# Refining a nanobody against an HTH cro/C1-type protein

The starting design is a 122-residue nanobody that uses its framework as well as its CDR loops to hold the target, an HTH cro/C1-type domain-containing protein from an unclassified Tsarbombavirus. All structures and binding effects here are computed, not measured, and may be mistaken.

Target sequence: MTNKKTTKSTATPKRMKKYRMDKGFTIYTLAERLGVDESSVCNWENGQKYPRRGNLMALEDTLGVSYRELFEDLTPEEMREIDNRRYKREQA

Starting nanobody: QVQLQESGGGLVQAGGSLRLSCAVSGSSISSYAMDWYRQAPGKQRELVASLRPGFLPDYADSVKGRFTITRDNAKNTVYLQMNSLKPEDTAVYYCHAIDLSLSGGSDGDNYWGQGTQVTVSS

Backbone model:
């Protein structure tokens, strides 16, 4: 791939998803807690968009982790672990 | 159209220093979160430094004490000063910006530069 000049990069899944799941929130219950649309939470978790200042601070307070930690990319191992938890739950 | 251009990468010996620059055009950075990411071959991308308006800089443990992020709003530029460089710092370094202004909706647009290569030889 040639990357001559670009101001945008591909969106990638963010560790926010792991931290949300660790706290027991669904996308819906986190969105409700923050007073935002579910699509905003989804977009933040997929790295397509980022919360503005007020929502970012609320997100940090709610999940107990910093901006830098929230927006690290999920590792492939973490993504597989998350998918495996969903698969086991669906089999049960 | 907001654009980010990194510069200042290159080859440096272990123990050396390098300063990266990220020049931003198309918007003032005064209300933006400014980040530096890096990605080494075969490794996952890492968020190494972040600077938000009104907050102290935040650093990954792997670079804390060695790297310093600063901004110059008059030049619309963000810097990453990298001291005591190690071979494991070898990576492409990317500038990333997020509009944190209070105006608009719930989400801010974000922008990436195309990266600058840093190579640290032993």

Numbering is sequential along each chain, not by an antibody scheme. The nanobody's CDR3 lies along the target's Gln48 to Arg52 loop. Its CDR1 and CDR2 meet target Tyr67, with CDR2 also forming salt bridges to target Glu60 and Arg68. Its framework holds the target's Phe71 to Thr75 stretch.

Every change is to the nanobody. Each trial is compared with the reference, the best design so far, which begins as the starting design.

## CDR3 and the flank of CDR2

Trial 1 combines Tyr59Leu, Ile98Val and Ser106Gly, and predicted affinity increases greatly. In CDR2, Leu59 only brushes target Arg68, as the tyrosine did. In CDR3, the shorter Val98 stays against target Tyr50 but leaves target Tyr67, while Gly106 gives up a backbone hydrogen bond with target Arg52. These contacts do not explain the gain, and no single change can be credited. This design becomes the reference.

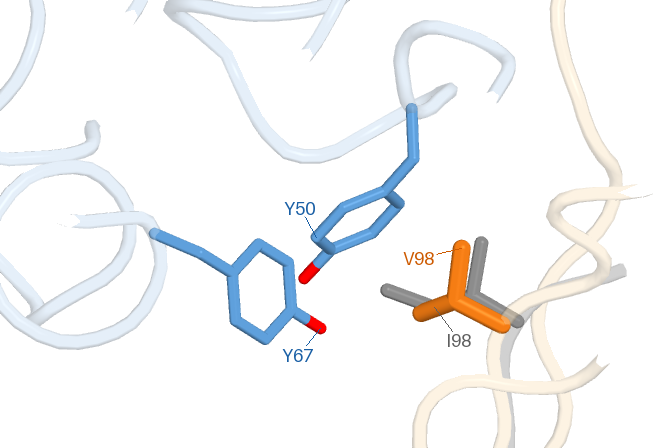
Ile98Val beside target Tyr50 and Tyr67, with the old side chain gray, the new one orange and target residues blue. Each close-up shows one of several predicted models, with close polar atoms joined by dashes; a bond that most other predictions lack is treated as absent in the text.

Trial 2 makes Leu59Met and Gly105Asn, leaving predicted binding about the same. Met59 still grazes target Arg68, and Asn105 loses the glycine's marginal contact with target Arg52. Both sites appear peripheral here, and the reference stays.

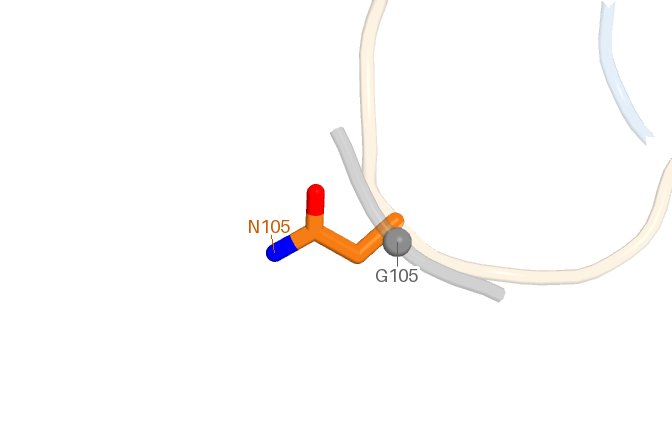
Gly105Asn, with no target residue near enough to draw.

In trial 3, Asp58Thr, Leu59Asp and Gly108Ile make predicted binding much weaker. No reliable complex emerges, so only the old contacts offer clues. The nanobody's Asp58 bonds to target Ser66 and forms a salt bridge with target Arg68, which threonine cannot do. Its Gly108 makes a backbone hydrogen bond with target Tyr50, where a branched side chain may not fit. All three changes are dropped.

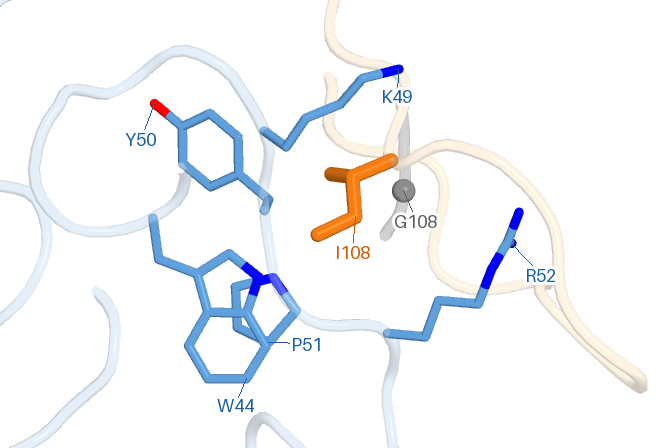
Gly108Ile laid onto the earlier pose, near target Trp44 and Lys49 to Arg52.

Trial 4 changes only Leu102Pro, which is computed to be favorable. The leucine rests on target Arg53, whereas the proline has no consistent contact. Proline restricts the backbone, so the benefit may come from shaping CDR3. Pro102 enters the reference.

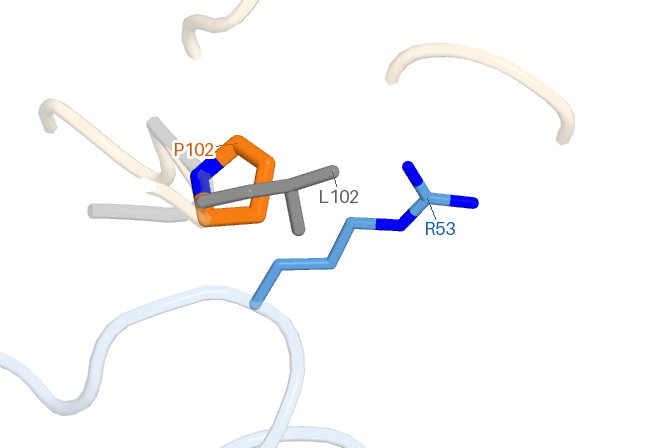
Leu102Pro near target Arg53.

With Ser101Arg and Gly108Asp in trial 5, predicted affinity decreases sharply, and the pose is uncertain. In the reference, both positions hydrogen-bond through their backbones, 101 to target Arg52 and 108 to target Tyr50. The new arginine might be repelled by target Arg52 and Arg53, or the aspartate might disturb the backbone pairing. Neither is kept.

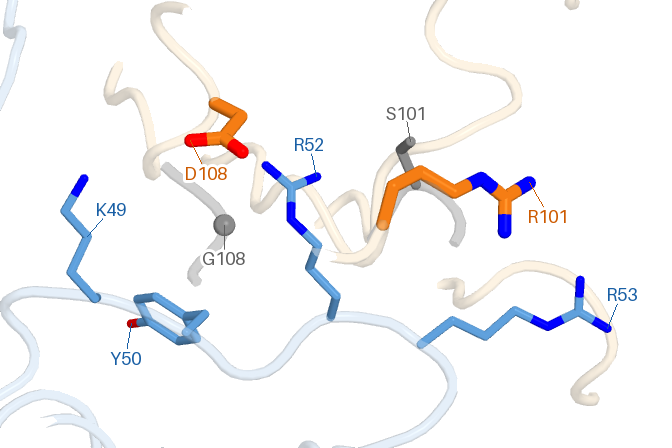
Gly108Asp and Ser101Arg laid onto the earlier pose, with target Lys49, Tyr50, Arg52 and Arg53.

## Around target Tyr50 and Tyr67

Trial 6 pairs His96Gln with Tyr111Asn and is computed to be strongly unfavorable, yielding no dependable pose. The nanobody's His96 lies against target Tyr50, and glutamine lacks its flat ring. Its Tyr111 has no stable target contact, though it could support CDR3 from within. The reference is unchanged.

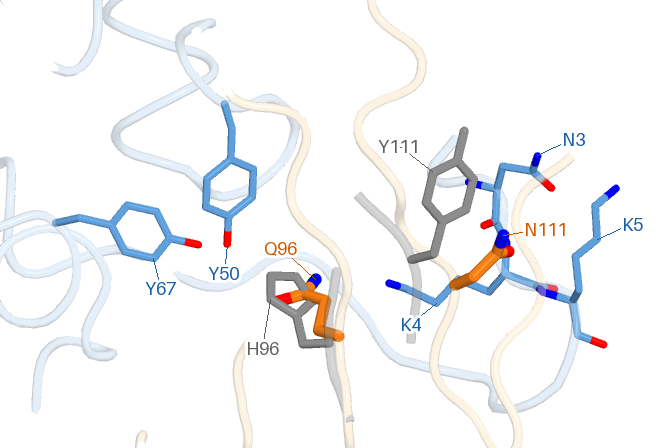
His96Gln and Tyr111Asn laid onto the earlier pose, with target Asn3 to Lys5, Tyr50 and Tyr67.

Asp35Val, Leu100Ile and Gly108Asn make up trial 7, and predicted binding is far weaker, again without a trustworthy pose. Valine cannot replace the hydrogen bond from CDR1's Asp35 to target Tyr67. Isoleucine branches closer to the backbone than Leu100, which contacts target Arg53 and Leu56. Replacing Gly108 may once more upset the pairing with target Tyr50. Any of these could be responsible, and all are discarded.

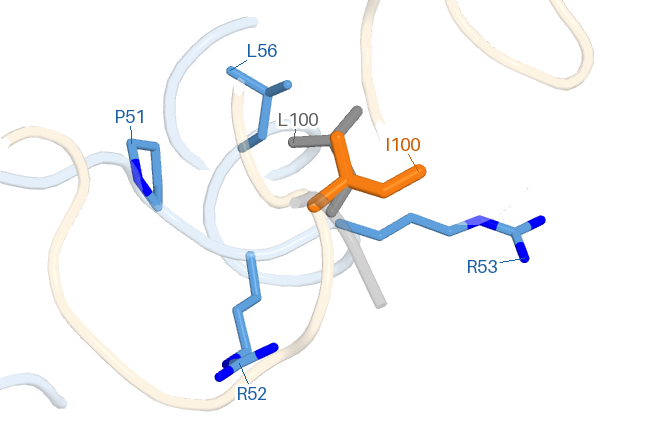
Leu100Ile laid onto the earlier pose, among target Pro51, Arg52, Arg53 and Leu56.

Trial 8 introduces Ser103Asn and Asn110Pro, and predicted affinity increases. Asn103 loses the serine's faint contact with target Arg52. Pro110 keeps the packing against target Tyr50 and extends it to target Gln48. The nanobody's Asp109 also settles against target Lys49, and its Asp99 gains a backbone hydrogen bond to target Arg52. A stiffer, better-seated loop is a plausible cause, although the changes are not tested separately. Both join the reference.

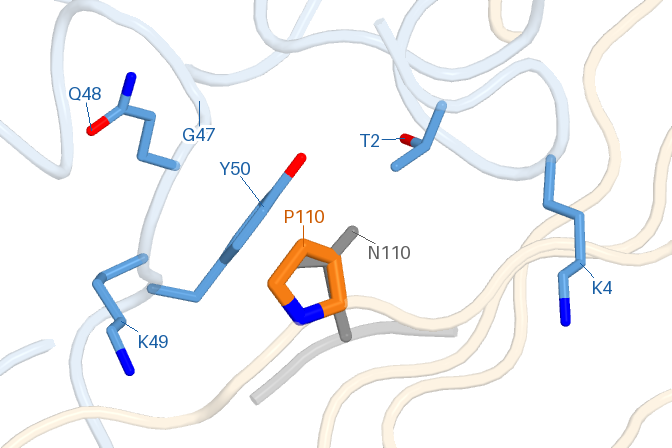
Asn110Pro beside the target's Gly47 to Tyr50 stretch.

Predicted binding is stronger in trial 9, with Ser50Thr and Ser101Tyr. In CDR2, Thr50 carries an extra methyl group and touches target Arg68 as well as Tyr67. In CDR3, Tyr101 replaces a serine that skims target Arg52, and both packs against and hydrogen-bonds to target Arg53. The nanobody's Pro102 now meets target Arg52, while its Asp99 lets go of that residue and its Leu100 leaves target Leu56. The added packing may outweigh these losses. The pair is carried forward.

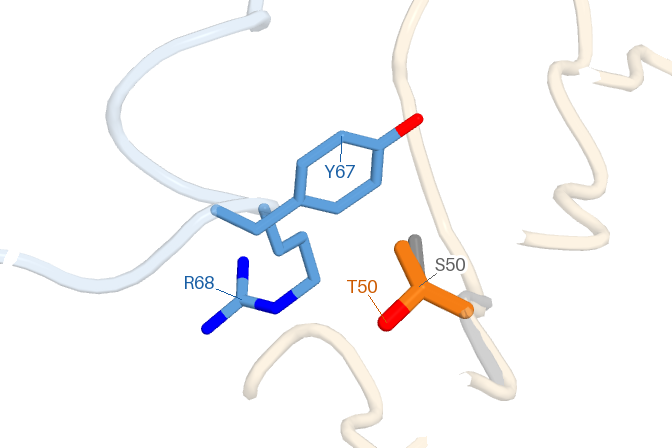
Ser50Thr beside target Tyr67 and Arg68.

Trial 10 tests Tyr111Gln alone, and predicted affinity decreases steeply, with no credible pose. The tyrosine only grazes target Thr6, so direct contacts do not account for this. Together with trial 6, the result suggests that the ring helps organize the base of CDR3. Tyr111 stays.

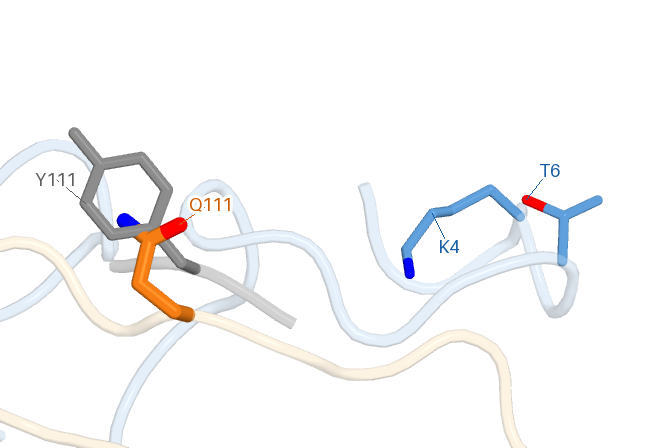
Tyr111Gln near target Lys4 and Thr6.

## CDR2 and CDR3 at the target's charged residues

Trial 11 brings Arg52Lys, Gly106Leu and Asp109Glu, a set computed to be highly unfavorable, and the complex cannot be placed reliably. The nanobody's Arg52 lies on target Leu56 and Tyr67 and forms a salt bridge with target Glu60, while its Asp109 pairs with target Lys49. Both replacements preserve charge but alter reach and shape. Leu106 also adds bulk near target Arg52. The causes cannot be separated, and the reference stands.

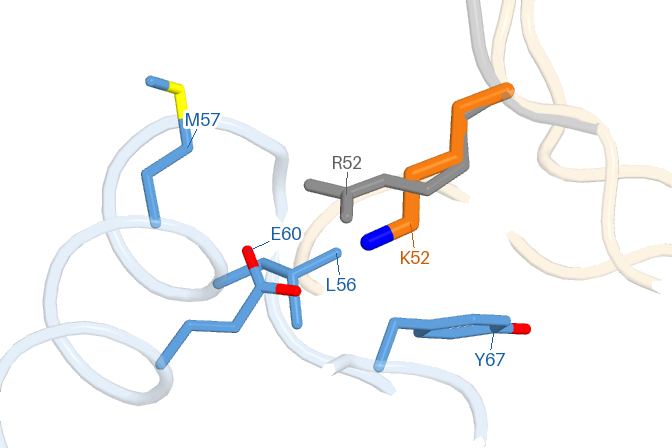
Arg52Lys laid onto the earlier pose, with target Leu56, Met57, Glu60 and Tyr67.

In trial 12, Asp58Gln, Leu100Met and Pro110Tyr leave predicted binding much weaker and the pose unresolved. Gln58 has no charge to offer target Arg68. Met100 alters a residue seated on target Arg53, and Tyr110 puts a large ring where proline fits against target Gln48 and Tyr50. None is retained.

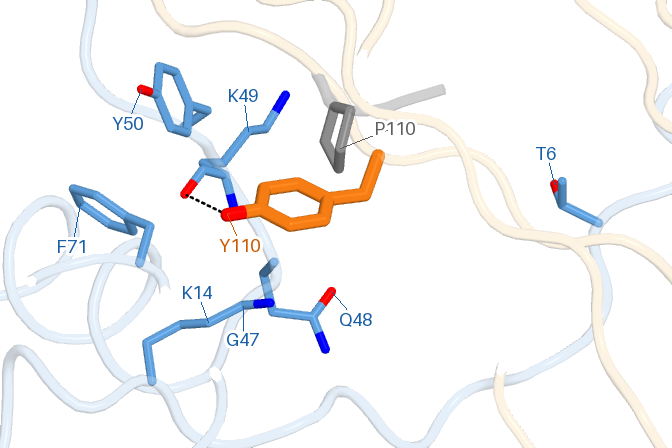
Pro110Tyr with target residues including Gln48, Lys49, Tyr50 and Phe71.

Trial 13 makes Tyr101Phe, and predicted affinity is essentially unchanged. Phenylalanine loses the hydrogen bond to target Arg53 but still lies against it. The hydroxyl therefore seems dispensable, with the ring providing the useful contact. The reference keeps Tyr101.

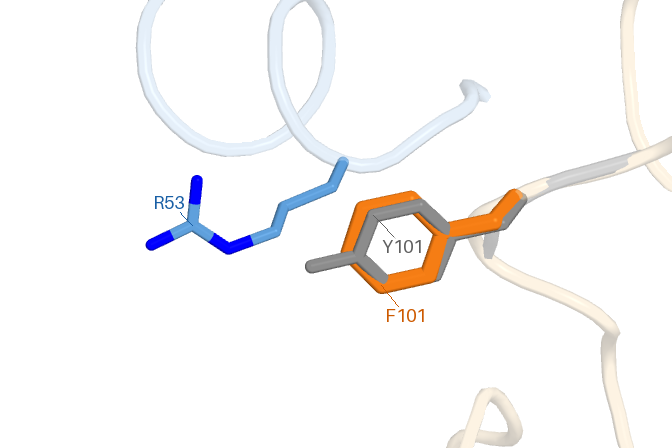
Tyr101Phe against target Arg53.

For Arg52Phe and Asp58Glu in trial 14, predicted affinity decreases. Phe52 maintains the packing on target Leu56 and Tyr67 but cannot form the salt bridge with target Glu60. Glu58, despite its charge, hardly reaches target Ser66 and Arg68. The nanobody's Phe55 gains contact with target Arg53, while its Ala33 leaves target Tyr67. The lost salt bridges are a likely cause, and both changes are dropped.

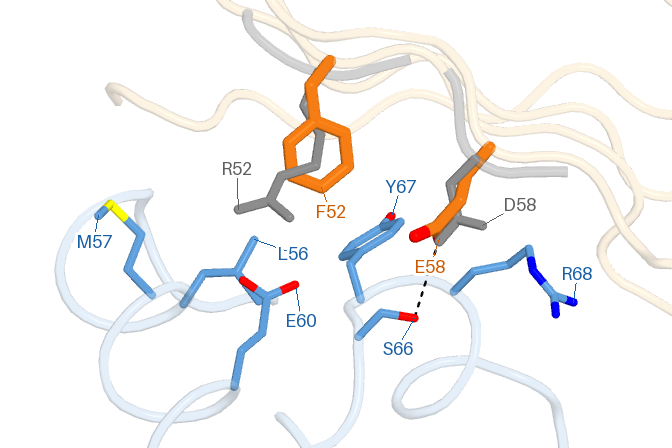
Arg52Phe and Asp58Glu with target Leu56, Glu60, Ser66, Tyr67 and Arg68.

Trial 15 tries Pro102Ile, and predicted binding is weaker. Isoleucine contacts target Arg52 as proline does, but its neighbors shift. Hydrogen bonds from Tyr101 to target Arg53 and from Gly105 to target Arg52 disappear, while Leu100 regains target Leu56 and Asp107 bonds to target Arg52. As in trial 4, proline seems to matter for loop shape, and it stays.

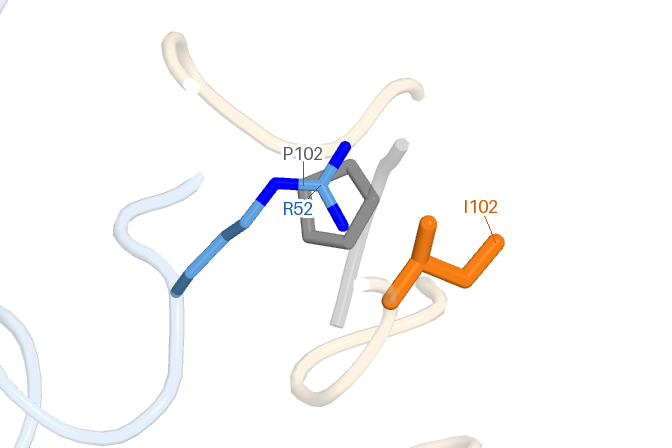
Pro102Ile beside target Arg52.

Trial 16 combines Arg52Trp and Leu59His, and predicted affinity decreases by a wide margin. Trp52 covers target Leu56 and Tyr67 without the bridge to target Glu60, and His59 remains at the fringe of target Arg68. The nanobody's Ala33 and Asp35 stop packing on target Tyr67, and its Leu47 on target Glu72. Besides removing a charge, the bulky indole may pry this region apart. The reference is retained.

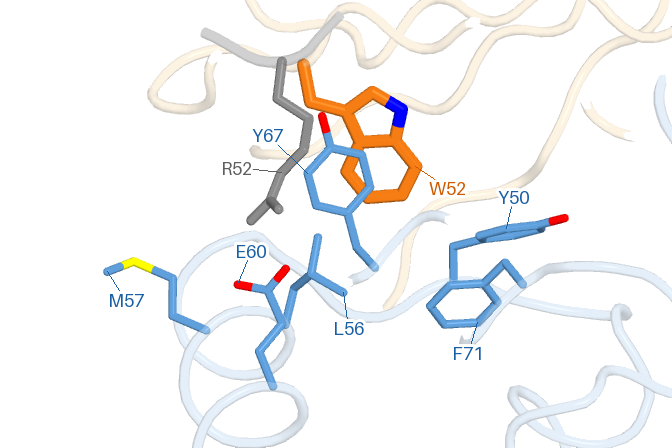
Arg52Trp among target residues including Leu56, Glu60 and Tyr67.

Asp35His, Leu59Tyr and Gly105Gln are computed to be very unfavorable in trial 17. His35 keeps the contacts with target Tyr67, Gln105 keeps a backbone bond to target Arg52, and Tyr59 adds one to target Arg68. The losses lie elsewhere: Asp58 no longer bonds to target Ser66, Leu100 stops packing on target Arg53, and Asp107 trades its bond to target Ser40 for packing on target Tyr50. Preserving local contacts may not preserve the wider fit. The set is discarded.

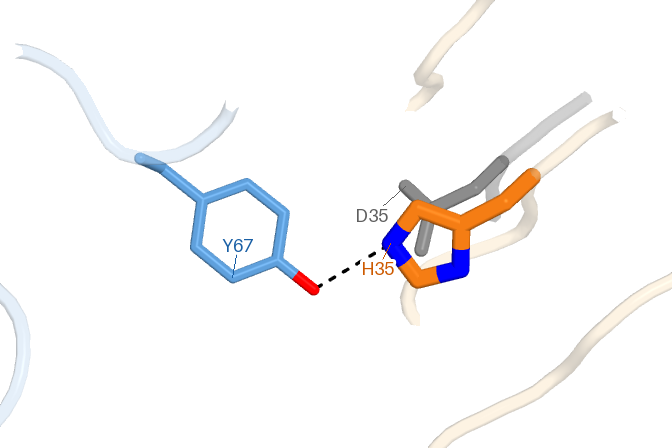
Asp35His beside target Tyr67.

Trial 18 makes Arg52Asn and Pro102Trp, and predicted binding is far weaker. The nanobody adopts a different pose, with Asn52 at target Gly24 and Trp102 at target Lys8 and Lys17. Removing both the bridge to target Glu60 and the loop's proline may destabilize the original arrangement. Neither change is kept.

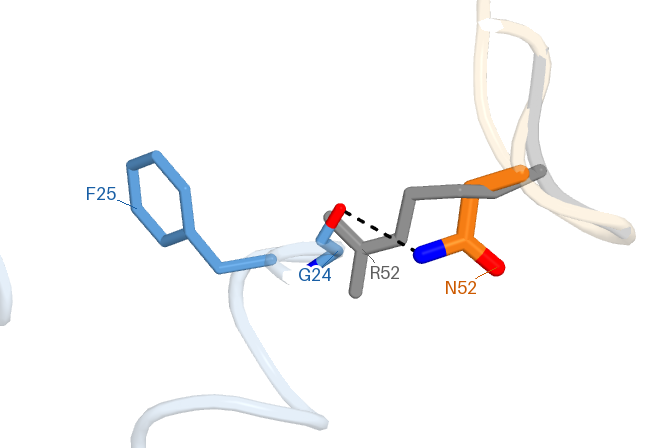
Arg52Asn near target Gly24 and Phe25, with the old binder laid onto the new pose.

With Leu100Asp and Pro110Val in trial 19, predicted affinity decreases heavily, and no convincing pose forms. Aspartate might seem suited to target Arg53, but the leucine it replaces offers nonpolar packing alongside a backbone hydrogen bond. Valine lacks the constraint proline imposes beside target Gln48 and Tyr50. Either could matter, and the reference holds.

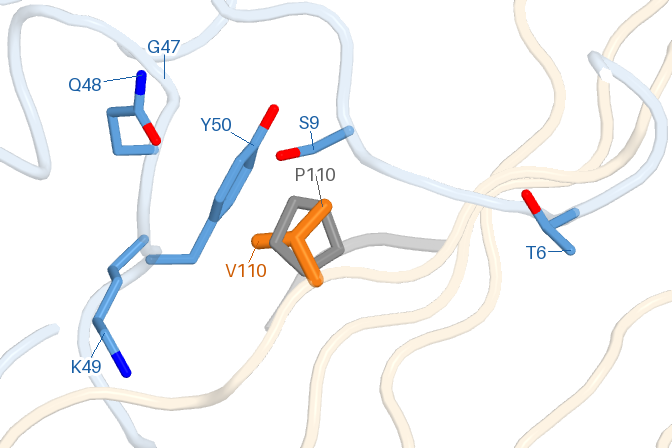
Pro110Val near the target's Gly47 to Tyr50 stretch.

## The whole interface

The best design is that of trial 9, carrying Ser50Thr, Tyr59Leu, Ile98Val, Ser101Tyr, Leu102Pro, Ser103Asn, Ser106Gly and Asn110Pro. Its predicted binding is much stronger than the starting design's, and its interface is modelled with confidence.

Final nanobody: QVQLQESGGGLVQAGGSLRLSCAVSGSSISSYAMDWYRQAPGKQRELVATLRPGFLPDLADSVKGRFTITRDNAKNTVYLQMNSLKPEDTAVYYCHAVDLYPNGGGDGDPYWGQGTQVTVSS

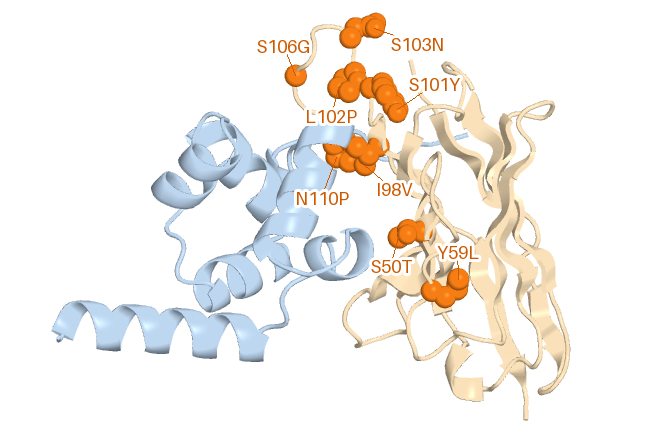
The final complex, with the target pale blue, the nanobody pale orange and side chains that differ from the start as orange spheres.

Around target Tyr67, the predictions favor Asp35 as a hydrogen-bond partner and a compact Thr50, flanked by Arg52 reaching target Glu60 and Asp58 reaching target Arg68. The framework's Tyr37, Gln44, Arg45 and Leu47 hold the target's Phe71 to Thr75 stretch, though none is varied.

Along the target's Gln48 to Arg53 segment, they favor a well-shaped CDR3. His96, Val98 and Pro110 surround target Tyr50, Gly108 pairs with its backbone, and Asp107 and Asp109 meet target Trp44 and Lys49. Leu100 and an aromatic ring at 101 lie against target Arg53, while Pro102 and Tyr111 appear to support the loop.

The predictions argue against losing Pro102 or Tyr111, each tested alone. Less directly, since these changes always come with others, they argue against replacing the nanobody's Gly108, Leu100 or Pro110, or altering its salt-bridging residues, even with the charge preserved.